# Edits to a nanobody designed against Pyrobaculum aerophilum acylphosphatase

The target is acylphosphatase from Pyrobaculum aerophilum.

Target sequence: MEMARAHVFIRGKVQGVFFRQSMKEVAMRNGVKGWVRNRSDGKTVEAVLEGPRDAVMKVLEWARIGPPGARVEDIEVQWEEYKGEFKDFKILPTV

Starting nanobody, numbered sequentially along the chain: QVQLVESGGGLVQAGGSLRLSCAASGFTTNKYFMRWYRQAPGKEREWVAAIYIPDGFTYYADSVKGRFTISRDNAKNTVYLQMNSLKPEDTAVYYCNVHLLITFDEVEDYWGQGTQVTVSA

Predicted complex (target, then binder):
């Protein structure tokens, strides 16, 4: 089982559409840990996803579409070395 | 060619129930949302419910939560909207939508023609 870590920036109409709460639910159901937060630019959701590579990919595929009401215009994925640093998946304060 | 076929609309008294169907065809990936929208006369189209096909997760607008249930037929690309405890304000044309991931870089929307739901007092 290959473990992966992705640092992700999701841009578009992605704030105020329950993106963070929906991503948390999808991540937890797929066994993906990490966090998600809004960026203060009003148009970016940022996340770190850790877990089995296929599970992280399932979350990313969902995120490319986004929850109902979202319009994802761009998604930037930065693959990083797996650290195993998270015990759950959290919504963090806006930065 | 992507095709969406809605059915099940009609006239019902308040408190009653209807079940809408949407059959989708013409694509081979399962990486999509099937969504229901509705548009009442003089109003903007609004989202009602959705199901993400790969994992079966369901989503509901606050106005219908607890009354409407979206589900799917595992043997077909068909989703249903079970509408219970219907109210006159649920009167609208209901549209099926497929929000489809073609490639990681390409997402498409497809819309049905709509089915009328009328809820009388």
């Amino acid at each position: 089982m290959e473990m992966a870590r992705a640092h992700v920036f999701i841009r578009g109409k992605v704030q105020g559409v329950f993106f963070r709460q929906s991503m948390k639910e999808v991540a937890m159901r797929n066994g993906v840990k990490g966090w998600v937060r809004n960026r203060s630019d009003g148009k970016t959701v940022e996340a770190v996803l850790e877990g089995p590579r296929d599970a992280v990919m399932k979350v990313l595929e969902w995120a490319r579409i986004g929850p109902p009401g979202a319009r994802v215009e761009d998604i930037e994925v930065q693959w990083e070395e797996y650290k195993g640093e998270f015990k759950d998946f959290k919504i963090l304060p806006t930065v | 060619q992507v095709q969406l076929v809605e059915s099940g609309g009609g006239l019902v008294q308040a408190g009653g129930s209807l079940r809408l169907s949407c059959a989708a065809s013409g694509f081979t990936t399962n990486k999509y949302f099937m969504r229901w929208y509705r548009q009442a006369p003089g109003k903007e189209r609004e989202w009602v419910a959705a199901i993400y096909i790969p994992d079966g997760f369901t989503y509901y607008a606050d106005s219908v939560k607890g009354r409407f249930t979206i589900s799917r037929d595992n043997a077909k690309n068909t989703v249903y909207l079970q509408m219970n405890s219907l109210k006159p304000e649920d009167t609208a044309v209901y549209y099926c939508n497929v929000h489809l991931l073609i490639t990681f870089d390409e997402v498409e929307d497809y819309w049905g023609q709509g089915t009328q739901v009328t809820v009388s007092a």

All structures and binding effects here are computed rather than measured, and the predictions may be mistaken.

## Phe104Leu

Phe104Leu, in CDR3, is predicted to render the binder more potent. Phenylalanine lies against target Leu60, Arg64, Ile75 and Val77. Leucine keeps the Leu60 contact and the backbone hydrogen bond to Arg64, but trades the strand residues Ile75 and Val77 for Glu61. The smaller side chain may fit the helix more comfortably. This variant becomes the current lead.

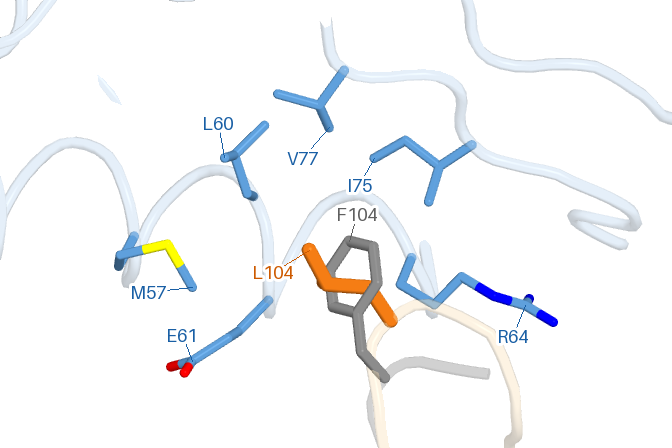
Phe104Leu near target Leu60, Glu61, Arg64, Ile75 and Val77, with the old side chain gray, the new one orange and target residues blue. In every panel, a dashed line is a polar contact in that particular model; the discussion ignores those that don't recur across predictions.

## Lys31Val

The Lys31Val variant is thought to leave the binder better able to bind. This CDR1 position gives up a salt bridge to target Glu61 but still rests against that residue. Exposed salt bridges often contribute little because water competes for both charges, which may make the loss affordable. Val31 is carried forward.

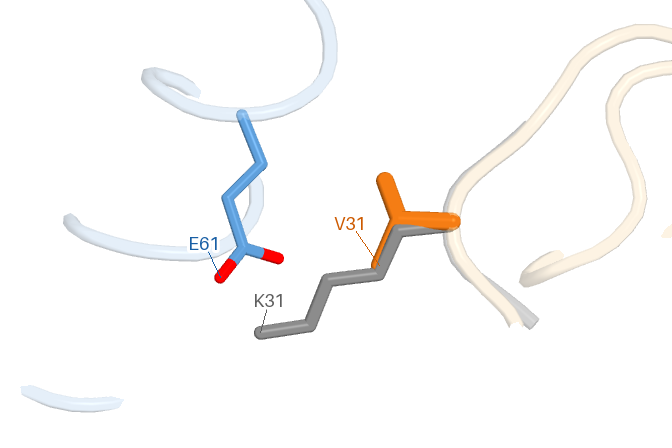
Lys31Val beside target Glu61.

## Tyr59Phe

According to the structural model, Tyr59Phe in CDR2 greatly decreases binding. Both rings contact target Pro68, but phenylalanine lacks the hydroxyl that hydrogen-bonds to target Trp62. That polar link therefore appears important, and Tyr59 stays.

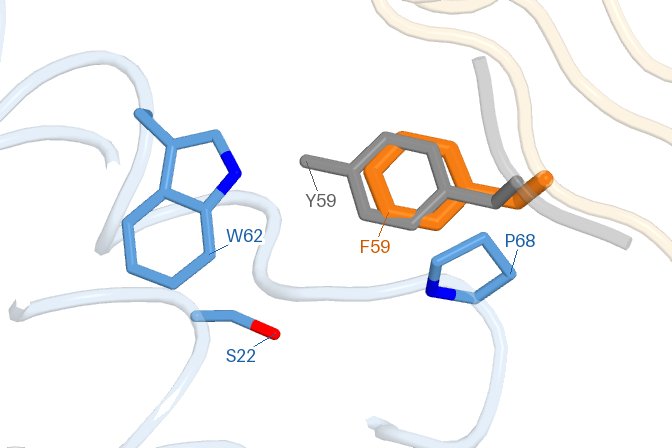
Tyr59Phe with target Ser22, Trp62 and Pro68.

## Val31Ile

Val31Ile is calculated to hurt binding severely. Valine touches target Glu61, whereas isoleucine finds no lasting contact. The extra carbon may fit poorly here, though the contacts hardly explain so large an effect. The current lead keeps valine.

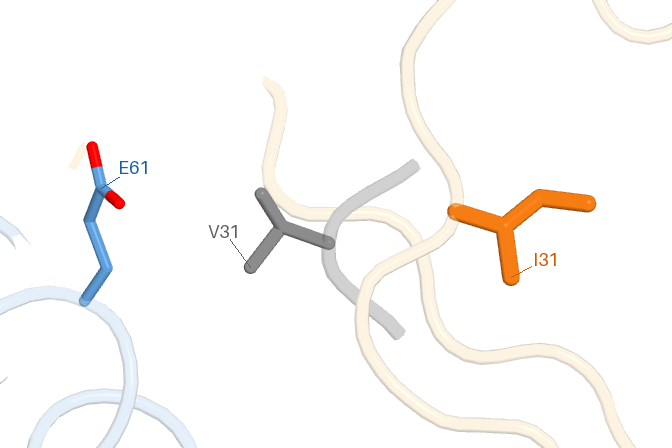
Val31Ile beside target Glu61.

## Val31Asn

As for Val31Asn, the binder is expected to end up binding far worse. A polar amide replaces the valine that meets target Glu61, and the complex can no longer be modelled with confidence, so the cause is uncertain. The edit is dropped.

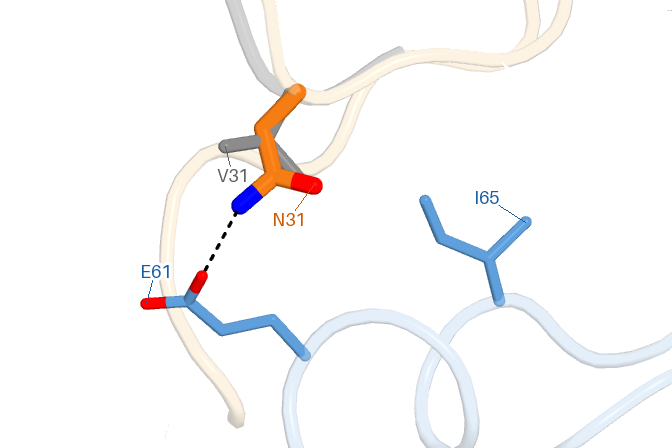
Val31Asn near target Glu61 and Ile65.

## Tyr52Asp

In the Tyr52Asp variant, the predicted interaction is greatly weakened. This CDR2 tyrosine lies against target Trp62 and hydrogen-bonds to its backbone. A short, charged aspartate is probably a poor substitute in both roles, although no reliable binding arrangement emerges to confirm this. Tyr52 is retained.

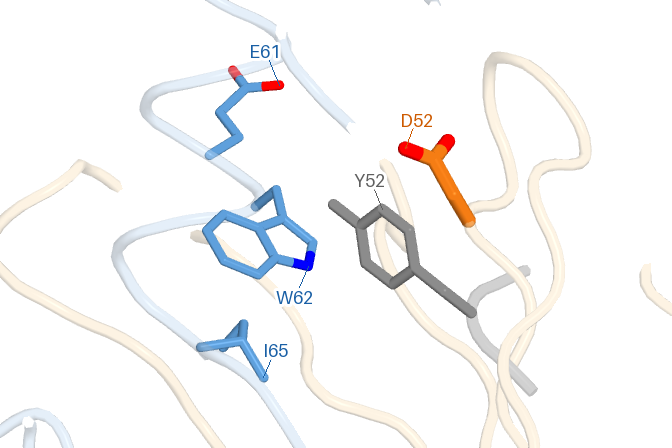
Tyr52Asp near target Glu61, Trp62 and Ile65.

## Asp55Met

Asp55Met, also in CDR2, renders the binder more potent in the model. Aspartate only grazes target Arg29. Methionine reaches target Val26 and Lys58 and forms a backbone hydrogen bond to Arg29, while binder Phe33 and Phe57 gain contacts with Gly66 and Val26, respectively. The flexible, nonpolar chain seems well suited to spanning two target helices. Met55 joins the current lead.

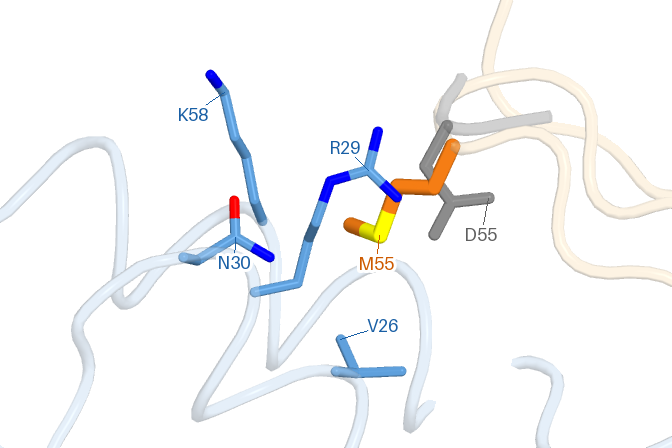
Asp55Met with target Val26, Arg29, Asn30 and Lys58.

## Tyr52Gln

The Tyr52Gln variant is predicted to be far less able to bind. Although glutamine can form hydrogen bonds, it keeps neither of tyrosine's links to target Trp62. Binder Phe33 also loses Gly66, and Met55 loses Val26, suggesting that the tyrosine helps seat its neighbours. The edit is set aside.

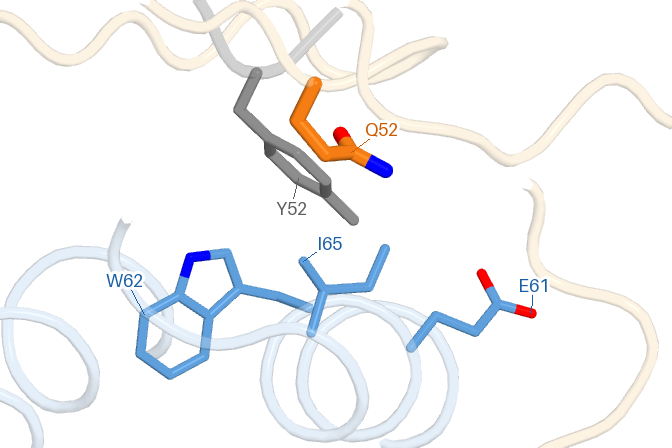
Tyr52Gln near target Glu61, Trp62 and Ile65.

## Met55Trp

According to the model, Met55Trp decreases binding. Tryptophan spreads across target Val26, Arg29, Asn30, Lys58 and Trp62, but the backbone hydrogen bond to Arg29 disappears. So do binder Tyr52's bond to the Trp62 backbone and Phe33's contact with Gly66. The bulky ring apparently gains surface at the expense of nearby interactions, and methionine stays.

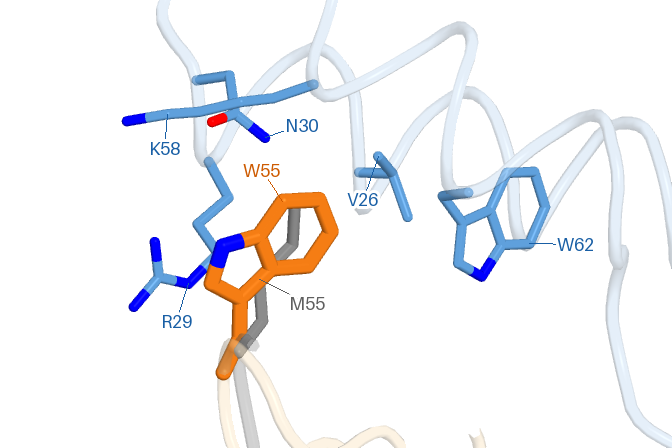
Met55Trp with target Val26, Arg29, Asn30, Lys58 and Trp62.

## Tyr52His

Tyr52His is computed to hurt binding. Histidine still lies against target Trp62 but misses the hydrogen bond to its backbone. Binder Met55 picks up Trp62, while Phe33 loses Pro68. The penalty is milder than with aspartate or glutamine, suggesting that an aromatic ring does part of tyrosine's job. The current lead is unchanged.

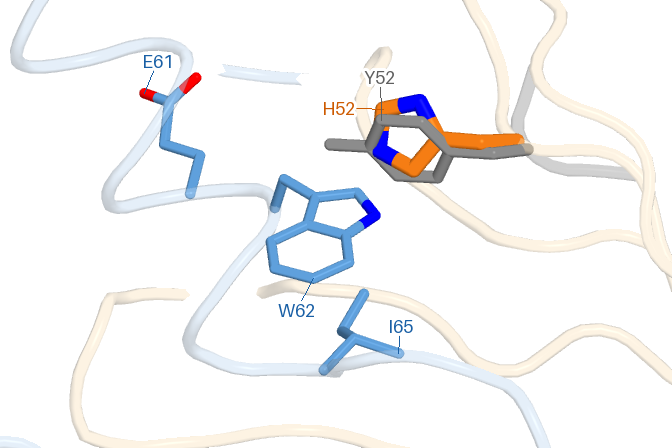
Tyr52His near target Glu61, Trp62 and Ile65.

## Phe33Ser and Thr58Leu

With Phe33Ser in CDR1 and Thr58Leu in CDR2, the binder is expected to end up binding better. Serine gives up phenylalanine's contacts with target Ile65, Gly66 and Pro68, and binder position 58 makes no steady contact before or after.

Binder Tyr32 now meets target Glu61 and Trp62 and hydrogen-bonds to the Trp62 backbone. Binder Tyr52 loses its own bond there, and Val31 leaves Glu61. This rearrangement may underlie the gain, but neither edit can be credited alone. Both are carried forward.

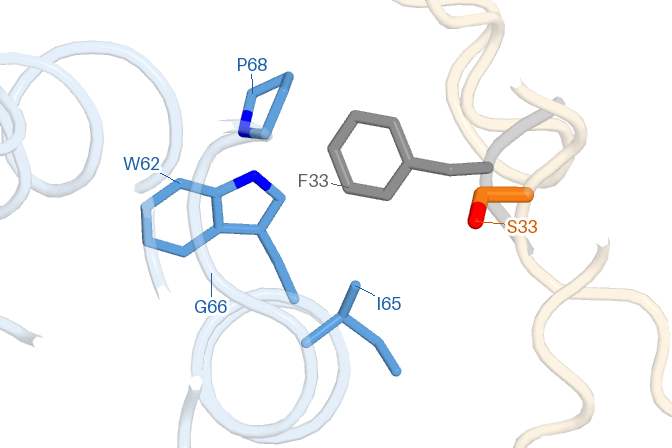
Phe33Ser with target Trp62, Ile65, Gly66 and Pro68.

## Tyr32Val

In the Tyr32Val variant, the modelled interaction is strengthened. Tyrosine at this CDR1 position covers target Glu61, Trp62 and Ile65, whereas valine touches only Ile65. Binder Tyr52 leaves Gly66 and Pro68 and takes back the hydrogen bond to the Trp62 backbone from position 32. Binder Arg35 then engages the Gly66 backbone and Pro68. The smaller residue plausibly ends a competition between two tyrosines for one site. Val32 enters the current lead.

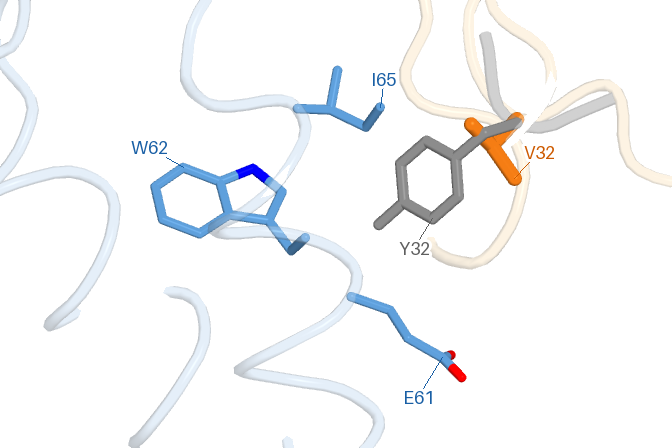
Tyr32Val with target Glu61, Trp62 and Ile65.

## Val31Lys, Phe57Ile and Asp105Arg

Together, Val31Lys, Phe57Ile and Asp105Arg are predicted to render the binder more potent. Val31 has no steady contact by this stage, and lysine restores the salt bridge to target Glu61. In CDR3, Asp105 only brushes target Arg64 and Ile75, while arginine pairs with Asp74. In CDR2, Ile57 merely skims Val26 and Arg29, where phenylalanine rests on both and on Trp62.

Target Ile65 also changes partners, gaining binder Leu101 and a hydrogen bond from Arg35 to its backbone while losing Val32 and Val107. Better charge matching is a plausible cause of the gain, though no edit is isolated. All three are kept.

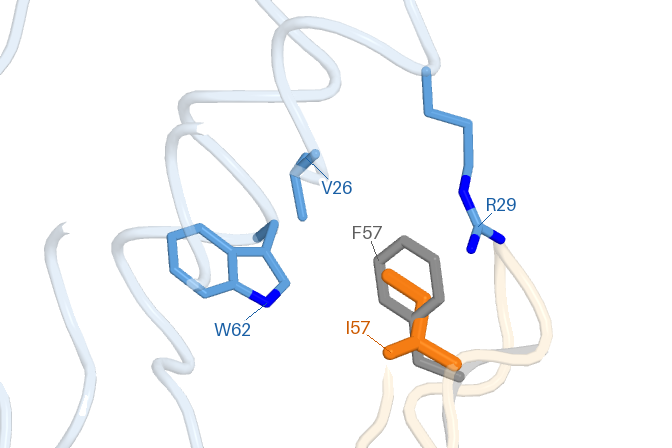
Phe57Ile with target Val26, Arg29 and Trp62.

## Tyr59Trp

The Tyr59Trp variant is thought to leave the binder about as able to bind as before. Tryptophan keeps the contacts with target Pro67 and Pro68, lies against Trp62 and Ser22, and hydrogen-bonds to Ser22 instead of Trp62. Binder Arg35 loses its bond to the Ile65 backbone. Unlike phenylalanine, tryptophan offers a polar group, which may explain why it is tolerated. The current lead keeps tyrosine.

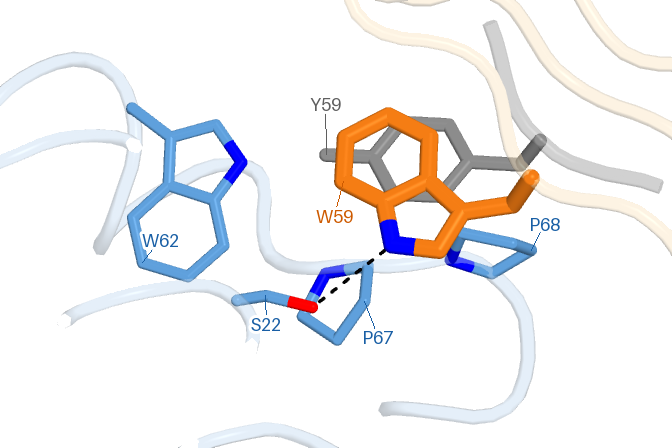
Tyr59Trp with target Ser22, Trp62, Pro67 and Pro68.

## Val32Arg, Pro54Ala and Glu106Arg

According to the structural model, Val32Arg, Pro54Ala and Glu106Arg together sharply decrease binding. Arg32 loses valine's faint contact with target Ile65, Ala54 in CDR2 only just reaches Lys58, and CDR3 position 106 grazes Arg64 with either residue.

Binder Met55 gains target Trp62, but Tyr52 loses its hydrogen bond there, Arg35 loses Pro68 and Leu101 loses Ile65. The edits seem to unsettle the central contacts, though the blame cannot be assigned to any one. None is kept.

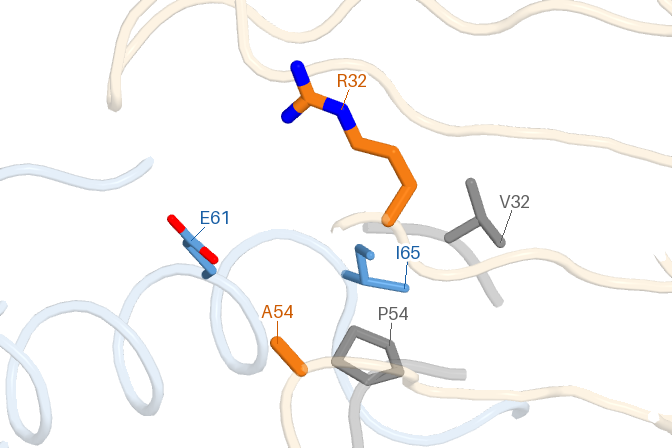
Val32Arg and Pro54Ala near target Glu61 and Ile65.

## Tyr52Ser

Tyr52Ser is calculated to hurt binding badly. Tyrosine covers target Trp62 and Ile65 and bonds to the Trp62 backbone, while serine scarcely reaches Trp62 and Gly66. Binder Pro54 gains Lys58 and Trp62, and Val107 gains Ile65. However, Arg35 and Leu101 lose Ile65, and the Arg105 salt bridge to Asp74 breaks. A hydroxyl without the ring's reach appears insufficient, so Tyr52 stays.

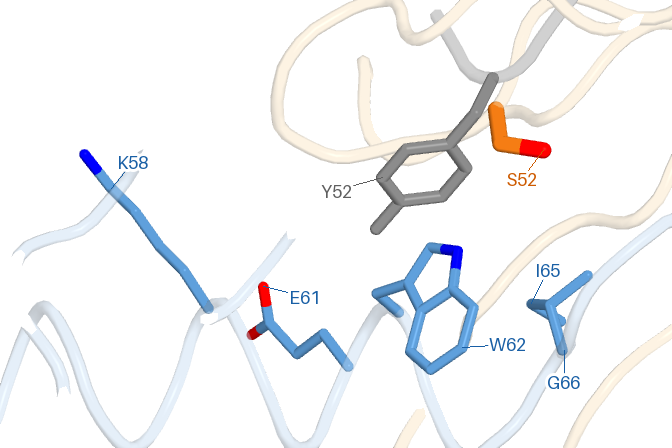
Tyr52Ser with target Lys58, Glu61, Trp62, Ile65 and Gly66.

## The final design

The best design overall carries Tyr32Val, Phe33Ser, Asp55Met, Phe57Ile, Thr58Leu, Phe104Leu and Asp105Arg, with position 31 back to lysine. It is predicted to bind far better than the starting nanobody, and its interface is modelled with confidence.

Final sequence: QVQLVESGGGLVQAGGSLRLSCAASGFTTNKVSMRWYRQAPGKEREWVAAIYIPMGILYYADSVKGRFTISRDNAKNTVYLQMNSLKPEDTAVYYCNVHLLITLREVEDYWGQGTQVTVSA

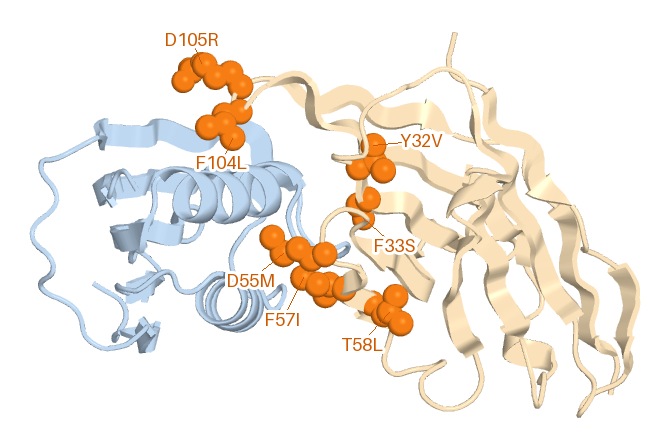
The final complex, with the target pale blue, the binder pale orange and side chains that differ from the start as orange spheres.

## What this target wants from a binder

The predictions favor a binder that covers the target helix from Lys58 to Ile65 and the loop after it. At the centre, target Trp62 calls for aromatic residues that can also hydrogen-bond. Binder position 52 prefers tyrosine to every substitute tried, and position 59 accepts tyrosine or tryptophan. Along the target loop, binder Arg35 bonds to the backbone, and Trp47, Ala50 and Tyr59 surround Pro68.

Nearby, the predictions favor medium-sized nonpolar side chains: binder Met55 against target Val26 and Lys58, Leu104 against Leu60 and Glu61, and a compact valine at binder position 32. Binder His99, Leu101 and Val107 cover target Arg64 and Ile65, though these positions are untested. Binder Lys31 and Arg105 complement target Glu61 and Asp74, but their benefit appears only in a combined variant, and valine outperforms lysine at 31 in an earlier setting.

The predictions argue against replacing binder Tyr52, removing the polar group at 59, placing isoleucine or asparagine at 31, and adding bulk at 32 or 55 that disturbs Tyr52's hydrogen bond to the target backbone.